Client: The target is a DUF2750 domain-containing protein from Prevotellaceae. Its site combines beta strands, nearby loops and one side of a helix, and the binder is a nanobody.

Target sequence: MKVSKQEIEAVTALSPEERYGYFIKRICDWEQVWGLFEDDCIVLNEAKNGKLYVLLFPFEDFASHYATNTKGMQTTSYRSFDIHKFVETIMKKLQANNVSNALVFPVPHGYGLNVTMEEIVEDIKNELKNYE

Starting nanobody: QVQLQESGGGLVQAGGSLRLSCAASGRITSFYRMGWFRQAPGKEREFVAAISLLDGSSYDADSVKGRFAISRDNAKNTVYLQMNSLKPEDTAVYYCAARSLAIDLDLGRIDFYWGQGTQVTVSS

Predicted complex (target, then binder):
């Protein structure tokens, strides 16, 4: 899915909470979640207290927009995973490495929303009820 | 693989200063956090300080805050620990460490590497 420059600008101006709502709707609609990669490894963000967060995006173009405009991230690639594999397998591997939270949909010069894996799963389940 | 080589350890009197260096080689990228741990005889290895190779953000253990400063040289994949106002309780083997800021989803683990250690001895 390609995202227009106008949509990038509009969504980038939303609050972290509004971008999270957009994220949940889009990943459930397209059944894909996007992350940043270095080779075959998913890239993490590290907070000052040493806590690690996975970075998640609703579309490739938003992952790209963030990475190309963020110091140190320009060499990453962008990959998606099926939302069911994300929920059933990938989240568990992240949690086993003490990555229990995601930083959802950061934008250049804007914070992503800090959300637990459990909260994301619950919100995905609730949103999927709308696709019947 | 990543290899870490420490240097700069030695004997110093209390109140003195030392600067430790750790050069990283091999498959090191900006997606690593590098830092220092130390281990005194009979004690567990403890965190000292770390710096992100990605954005240069750093943090220190409370026991060394204000006395030690970690820094990096982006071009050389090298980190430094400037140790000032040294105390006898700072006596330890200092280990350089590197932790990946990425997870291999097939192996399900974060890569972590250690140096051989360098002795710092602070005399009274």
């Amino acid at each position: 899915m390609k995202v227009s420059k106008q949509e990038i600008e509009a969504v980038t101006a939303l609050s972290p909470e509004e971008r999270y709502g957009y994220f949940i709707k889009r990943i459930c609609d397209w059944e894909q979640v996007w992350g940043l990669f270095e080779d075959d490894c998913i890239v993490l963000n590290e907070a000052k207290n040493g806590k690690l967060y996975v970075l998640l995006f609703p579309f490739e173009d938003f992952a790209s927009h963030y990475a190309t405009n963020t110091k140190g991230m320009q060499t990453t690639s962008y990959r998606s995973f099926d939302i069911h594999k994300f929920v059933e397998t990938i989240m568990k591997k992240l949690q086993a490495n003490n990555v229990s939270n995601a930083l959802v949909f950061p934008v250049p010069h804007g914070y992503g929303l800090n959300v637990t894996m459990e909260e994301i799963v619950e919100d995905i389940k609730n949103e999927l009820k709308n696709y019947e | 693989q990543v290899q870490l080589q420490e240097s700069g350890g030695g004997l110093v009197q209390a109140g003195g200063s030392l600067r430790l260096s750790c050069a990283a080689s091999g498959r090191i990228t900006s997606f690593y956090r590098m830092g220092w741990f130390r281990q005194a005889p009979g004690k567990e290895r403890e965190f000292v300080a770390a710096i992100s190779l990605l954005d240069g953000s750093s943090y220190d253990a409370d026991s060394v805050k204000g006395r030690f400063a970690i820094s990096r040289d982006n071009a050389k994949n090298t980190v430094y620990l400037q140790m000032n106002s040294l105390k006898p309780e700072d006596t330890a083997v200092y280990y350089c460490a590197a932790r990946s800021l990425a997870i291999d989803l097939d192996l399900g683990r974060i890569d972590f590497y250690w140096g051989q250690g360098t002795q710092v001895t602070v005399s009274s």

How do they meet?

Consultant: All structures and binding outcomes here are computed rather than measured. Numbering runs sequentially along each chain, without an antibody scheme. The binder's CDR3 pairs its backbone with target I42 and L44 and reaches the helix at I90, K93 and N97. Binder R27 forms a salt bridge with target D39, while binder R33 and R99 both pair with target E46. Each design is made from the best so far, the incumbent, and compared with it.

Client: What does F to L at position 31, in CDR1, do?

Consultant: Predicted binding is greatly reduced. The binder's F31 rests against target E38, V43 and T76, and with leucine the nanobody cannot be placed reliably. The ring may help seat CDR1 in this sequence context.

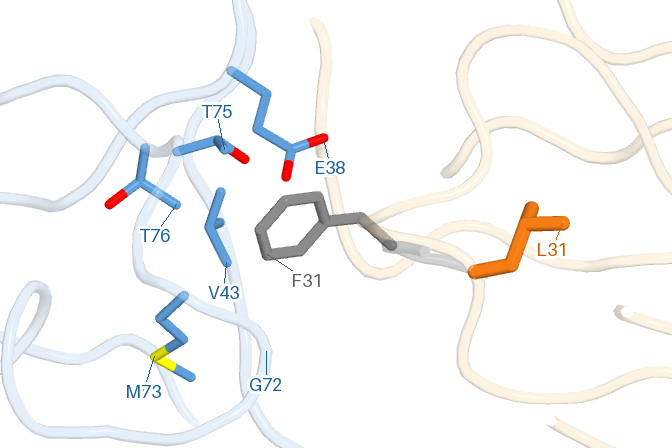
F to L at position 31, with the old side chain gray, the new one orange, and target residues including E38, V43 and T76 blue. Dashes in these pictures mark polar contacts in a single prediction; some don't hold up in repeat predictions, and the text doesn't count them.

Client: And Y to R at position 59, in CDR2?

Consultant: Predicted binding is essentially unchanged, so the incumbent stays. The tyrosine lies against target K48, whereas arginine only grazes it, suggesting that this contact contributes little.

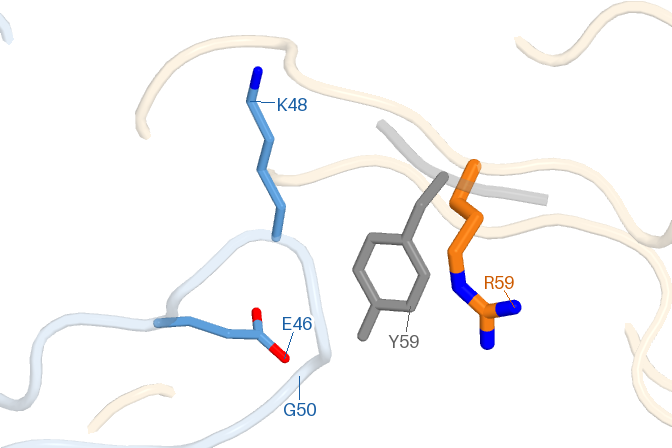
Y to R at position 59, with target E46, K48 and G50.

Client: What about S to F at position 30 and R to N at position 33 in CDR1, with D to N at position 104 in CDR3?

Consultant: That design is expected to be a weaker binder. Position 30 has no stable contact either way, and 104 keeps touching target C41. At 33, a salt bridge and packing with target E46 give way to a hydrogen bond. Losing the charge pair is a plausible cause, though the mutation is not isolated.

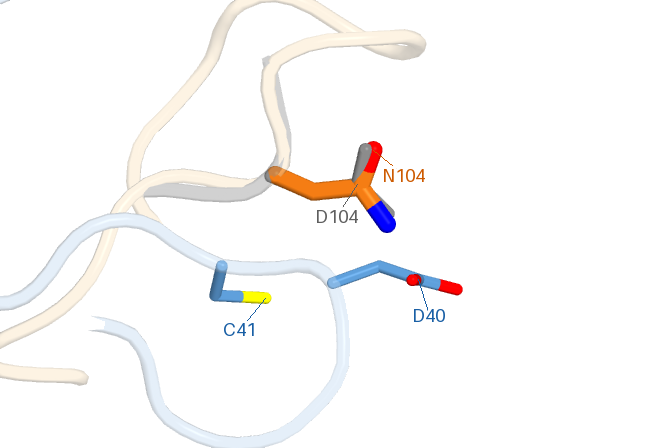
D to N at position 104, with target D40 and C41.

Client: How does A to R at position 102, in CDR3, fare?

Consultant: It is computed to be favorable, and this design becomes the incumbent. Alanine touches only target C41; arginine keeps that contact and adds a salt bridge to target E38, which also gains a hydrogen bond from binder T29. A long, positive side chain appears to suit this acidic stretch.

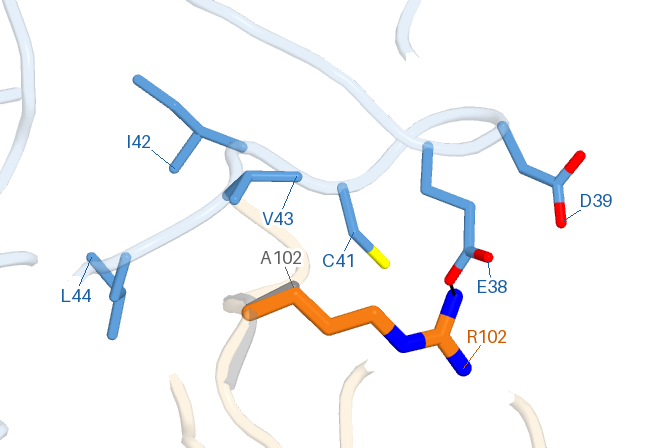
A to R at position 102, with target E38, D39 and C41.

Client: What of F to W at position 31 with L to D at position 101, in CDR3?

Consultant: The design is much less likely to bind, by the model, and has no dependable placement. In the incumbent, binder F31 nestles among target E38, V43, M73 and T76, while binder L101 bonds to the target's L44 backbone and leans on E46. Tryptophan might crowd its neighbors, or aspartate repel E46; this pair cannot separate the two.

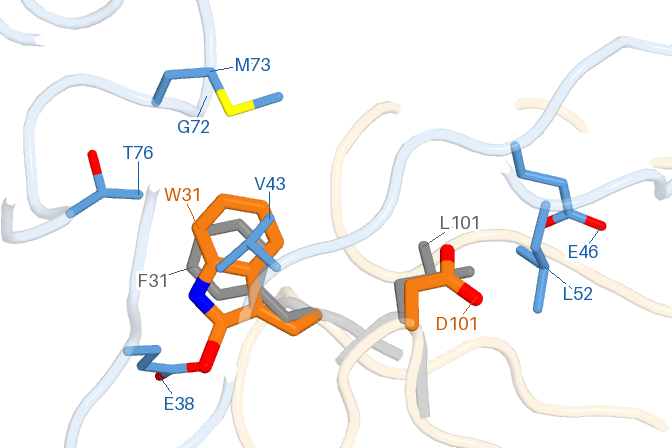
F to W at position 31 and L to D at position 101, with target E38, V43, E46 and M73.

Client: Suppose F to L at position 31 comes with R to L at position 99, in CDR3?

Consultant: Together they are computed to be strongly unfavorable, leaving the bound arrangement uncertain. Binder R99 pairs with target E46 and touches target L52, and leucine cannot supply its charge. The ring at 31 goes too, so either loss could matter.

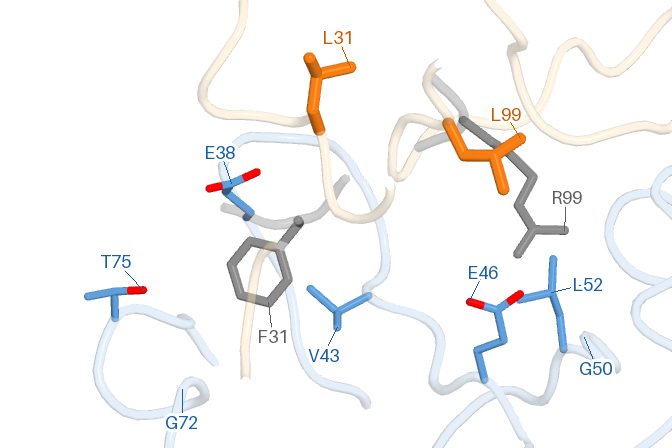
F to L at position 31 and R to L at position 99, overlaid on the incumbent's pose, with target E38, V43, E46 and L52.

Client: What about S to L at position 52 and S to T at position 58 in CDR2, plus I to L at position 103 in CDR3?

Consultant: Predicted binding is improved, and all three carry forward. Binder L52 meets target E46, where serine had no lasting contact; position 58 has none before or after. Binder L103 keeps the backbone bond to target I42 and the packing with I42 and N97, but trades L44 for K93 and L94 on the helix. Elsewhere, binder Y59 and R102 pack against target K48 and E38 respectively, binder L105 leaves target I42, and binder D106 nears the similarly charged target D40. Added packing may outweigh those costs, but no single mutation can take the credit.

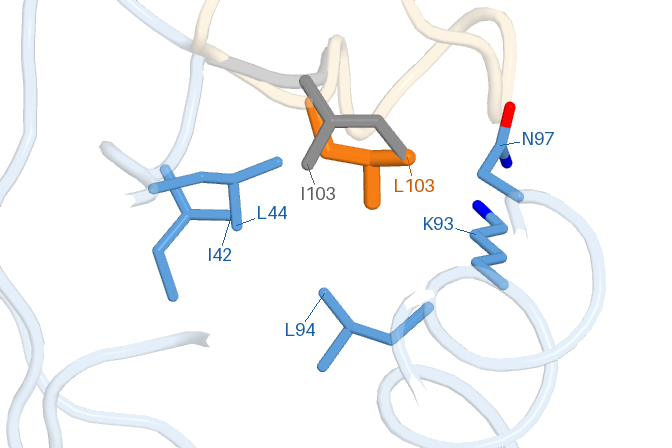
I to L at position 103, with target I42, L44, K93, L94 and N97.

Client: And T to Q at position 29 in CDR1, with G to R at position 108 in CDR3?

Consultant: A far weaker binder is expected. Binder T29 hydrogen-bonds to target E38, and binder G108 makes a backbone hydrogen bond with target N97. Larger residues might disturb either, but without a trustworthy pose that is conjecture.

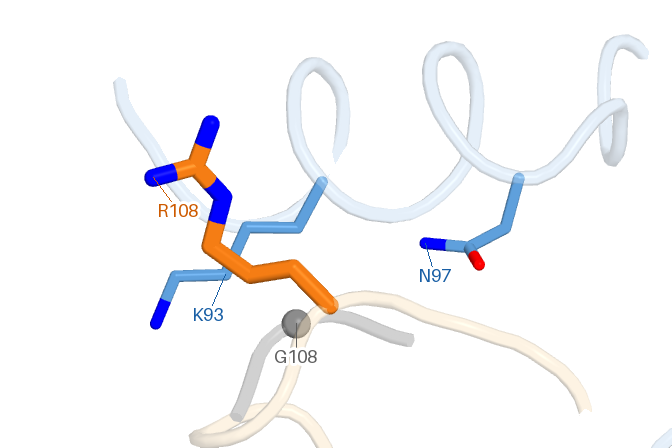
G to R at position 108, with target K93 and N97.

Client: What happens with I to M at position 110, in CDR3?

Consultant: Predicted binding stays about level, and isoleucine is retained. Methionine still touches target L44 and reaches target L52, but gives up the packing and backbone hydrogen bond with N97. Packing on target I42 passes from binder L103 to L105. These exchanges seem to cancel.

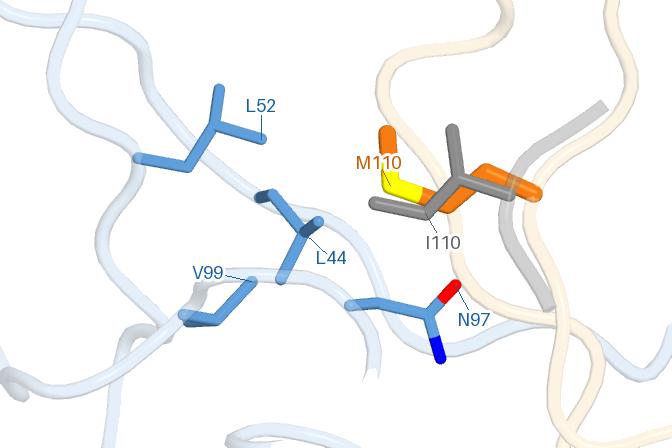
I to M at position 110, with target L44, L52 and N97.

Client: Within CDR3, how about D to E at position 104, G to Y at position 108 and R to T at position 109?

Consultant: The combination is computed to be unfavorable. Contacts at 104 and 109 hardly change. Binder Y108 keeps the bond to target N97 and settles against I90 and K93. Binder L105 loses those two helix residues, gaining target I42 and a backbone bond to D40, and binder L103 also loses target K93. Tyrosine may be displacing leucines that serve the helix better.

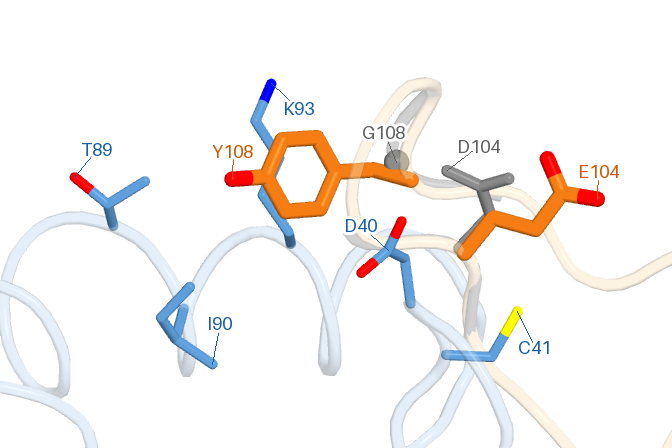
G to Y at position 108 and D to E at position 104, with target D40, C41, I90 and K93.

Client: What does L to D at position 101 do alone?

Consultant: It leaves predicted binding about the same and is not kept. The backbone bond to target L44 survives, and aspartate touches target L52 while sitting near the negative E46. The backbone seems to matter most here. That casts suspicion on tryptophan in the earlier pair, although the incumbent has since changed.

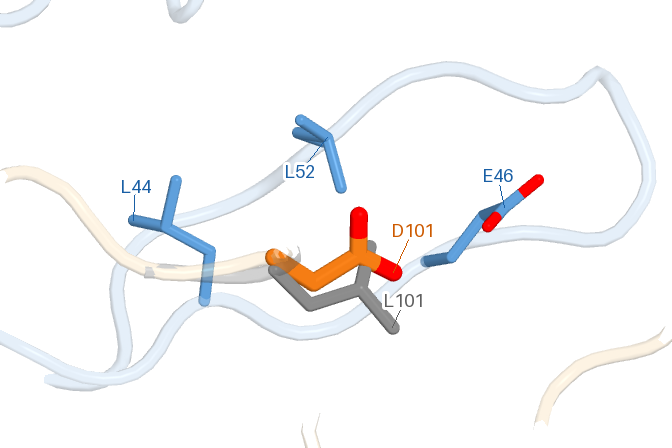
L to D at position 101, with target L44, E46 and L52.

Client: And T to A at position 29, F to L at position 31 and I to L at position 110?

Consultant: Predicted binding drops sharply. Positions 29 and 31 lose their stable contacts, including the hydrogen bond to target E38, and binder L110 merely brushes target L44, L52 and N97. Binder R33 and L52 let go of target E46, which binder Y32 and L54 touch instead. This suggests a shifted interface that cannot be blamed on one mutation.

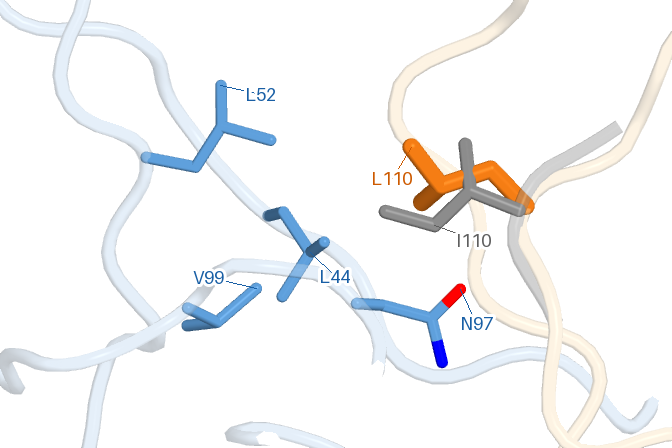
I to L at position 110, with target L44, L52 and N97.

Client: What about F to L at position 31 with Y to F at position 32, both in CDR1?

Consultant: This design is more likely to bind, by the model, and becomes the incumbent. Binder L31 holds target E38 and V43 but not M73 or T76. Binder L54 picks up target M73, and binder S30 gains a hydrogen bond to the target's G72 backbone. Position 32 has no persistent contact with either residue, so contacts do not fully explain why leucine fares differently here. Removing the hydroxyl may let CDR1 settle differently, but the mutations already carried forward could also contribute.

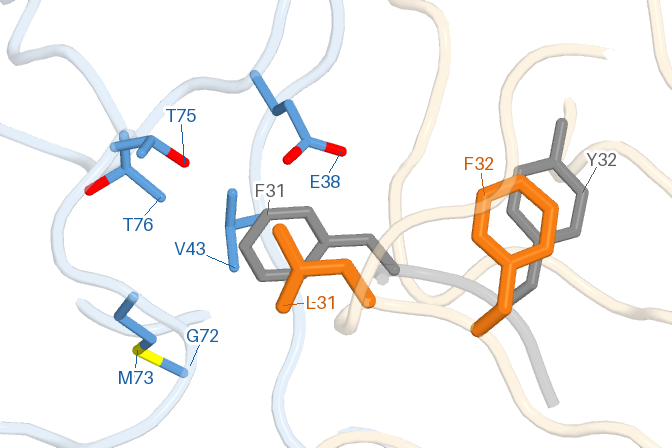
F to L at position 31 and Y to F at position 32, with target E38, V43, G72 and M73.

Client: How do R to L at position 27 in CDR1, L to I at position 31 and D to T at position 104 fare?

Consultant: They are computed to be highly unfavorable, and no reliable complex emerges. Leucine at 27 cannot form the salt bridge to target D39. Beta-branched residues might also fit poorly at 31, against target E38 and V43, or at 104, against target C41. Their shares are unresolved.

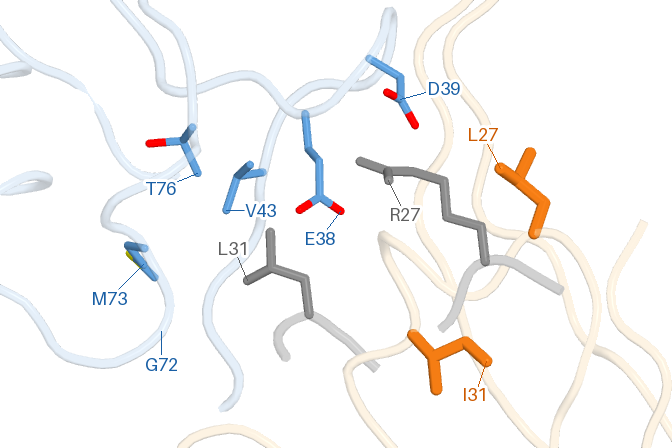
L to I at position 31 and R to L at position 27, overlaid on the incumbent's pose, with target E38, D39 and V43.

Client: And T to S at position 29 with R to L at position 99?

Consultant: Predicted binding is reduced. Serine keeps the hydrogen bond to target E38 but loses threonine's packing. Binder L99 forfeits the salt bridge to target E46 and scarcely reaches target L52. The lost charge is a likely contributor, though both mutations may count.

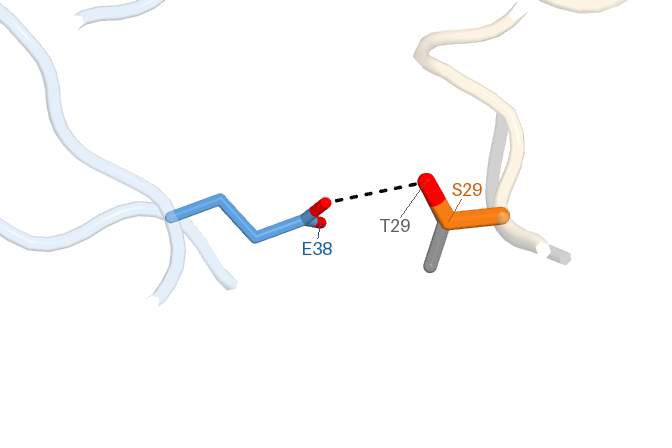
T to S at position 29, with target E38.

Client: Which design comes out best overall?

Consultant: The one carrying L31, F32, L52, T58, R102 and L103, which is expected to be a much stronger binder than the start and has a confidently modelled interface.

Its sequence: QVQLQESGGGLVQAGGSLRLSCAASGRITSLFRMGWFRQAPGKEREFVAAILLLDGSTYDADSVKGRFAISRDNAKNTVYLQMNSLKPEDTAVYYCAARSLRLDLDLGRIDFYWGQGTQVTVSS

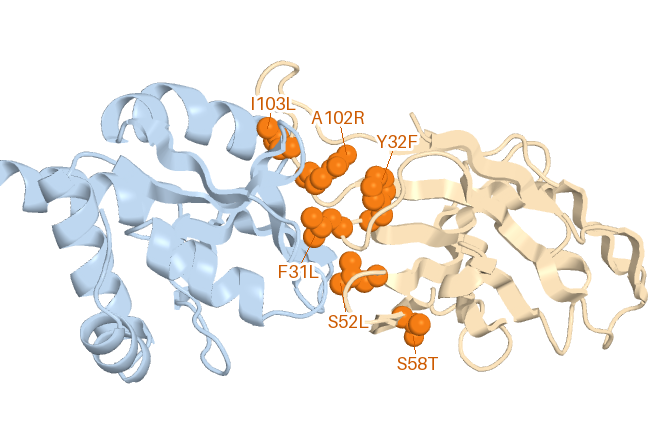
The whole final complex, with the target pale blue, the binder pale orange and side chains that differ from the start as orange spheres.

Client: What does this target want from a binder?

Consultant: The predictions favor arginines facing its acidic residues: binder 27 and 102 at the target's E38 and D39 patch, and binder 33 and 99 at target E46. They favor backbone pairing from binder 101 and 103 to target L44 and I42, with hydrophobic side chains at binder 103, 105 and 110 covering the strands and helix. In CDR1, they favor threonine at 29 against target E38, and at 31 either phenylalanine or leucine, the latter only alongside binder F32.

Binder 59 and 101 tolerate the substitutions tried singly, and 110 accepts methionine. The predictions argue against removing the interface arginines, putting bulk at 108, or using tryptophan or isoleucine at 31, though those warnings all come from combined mutations.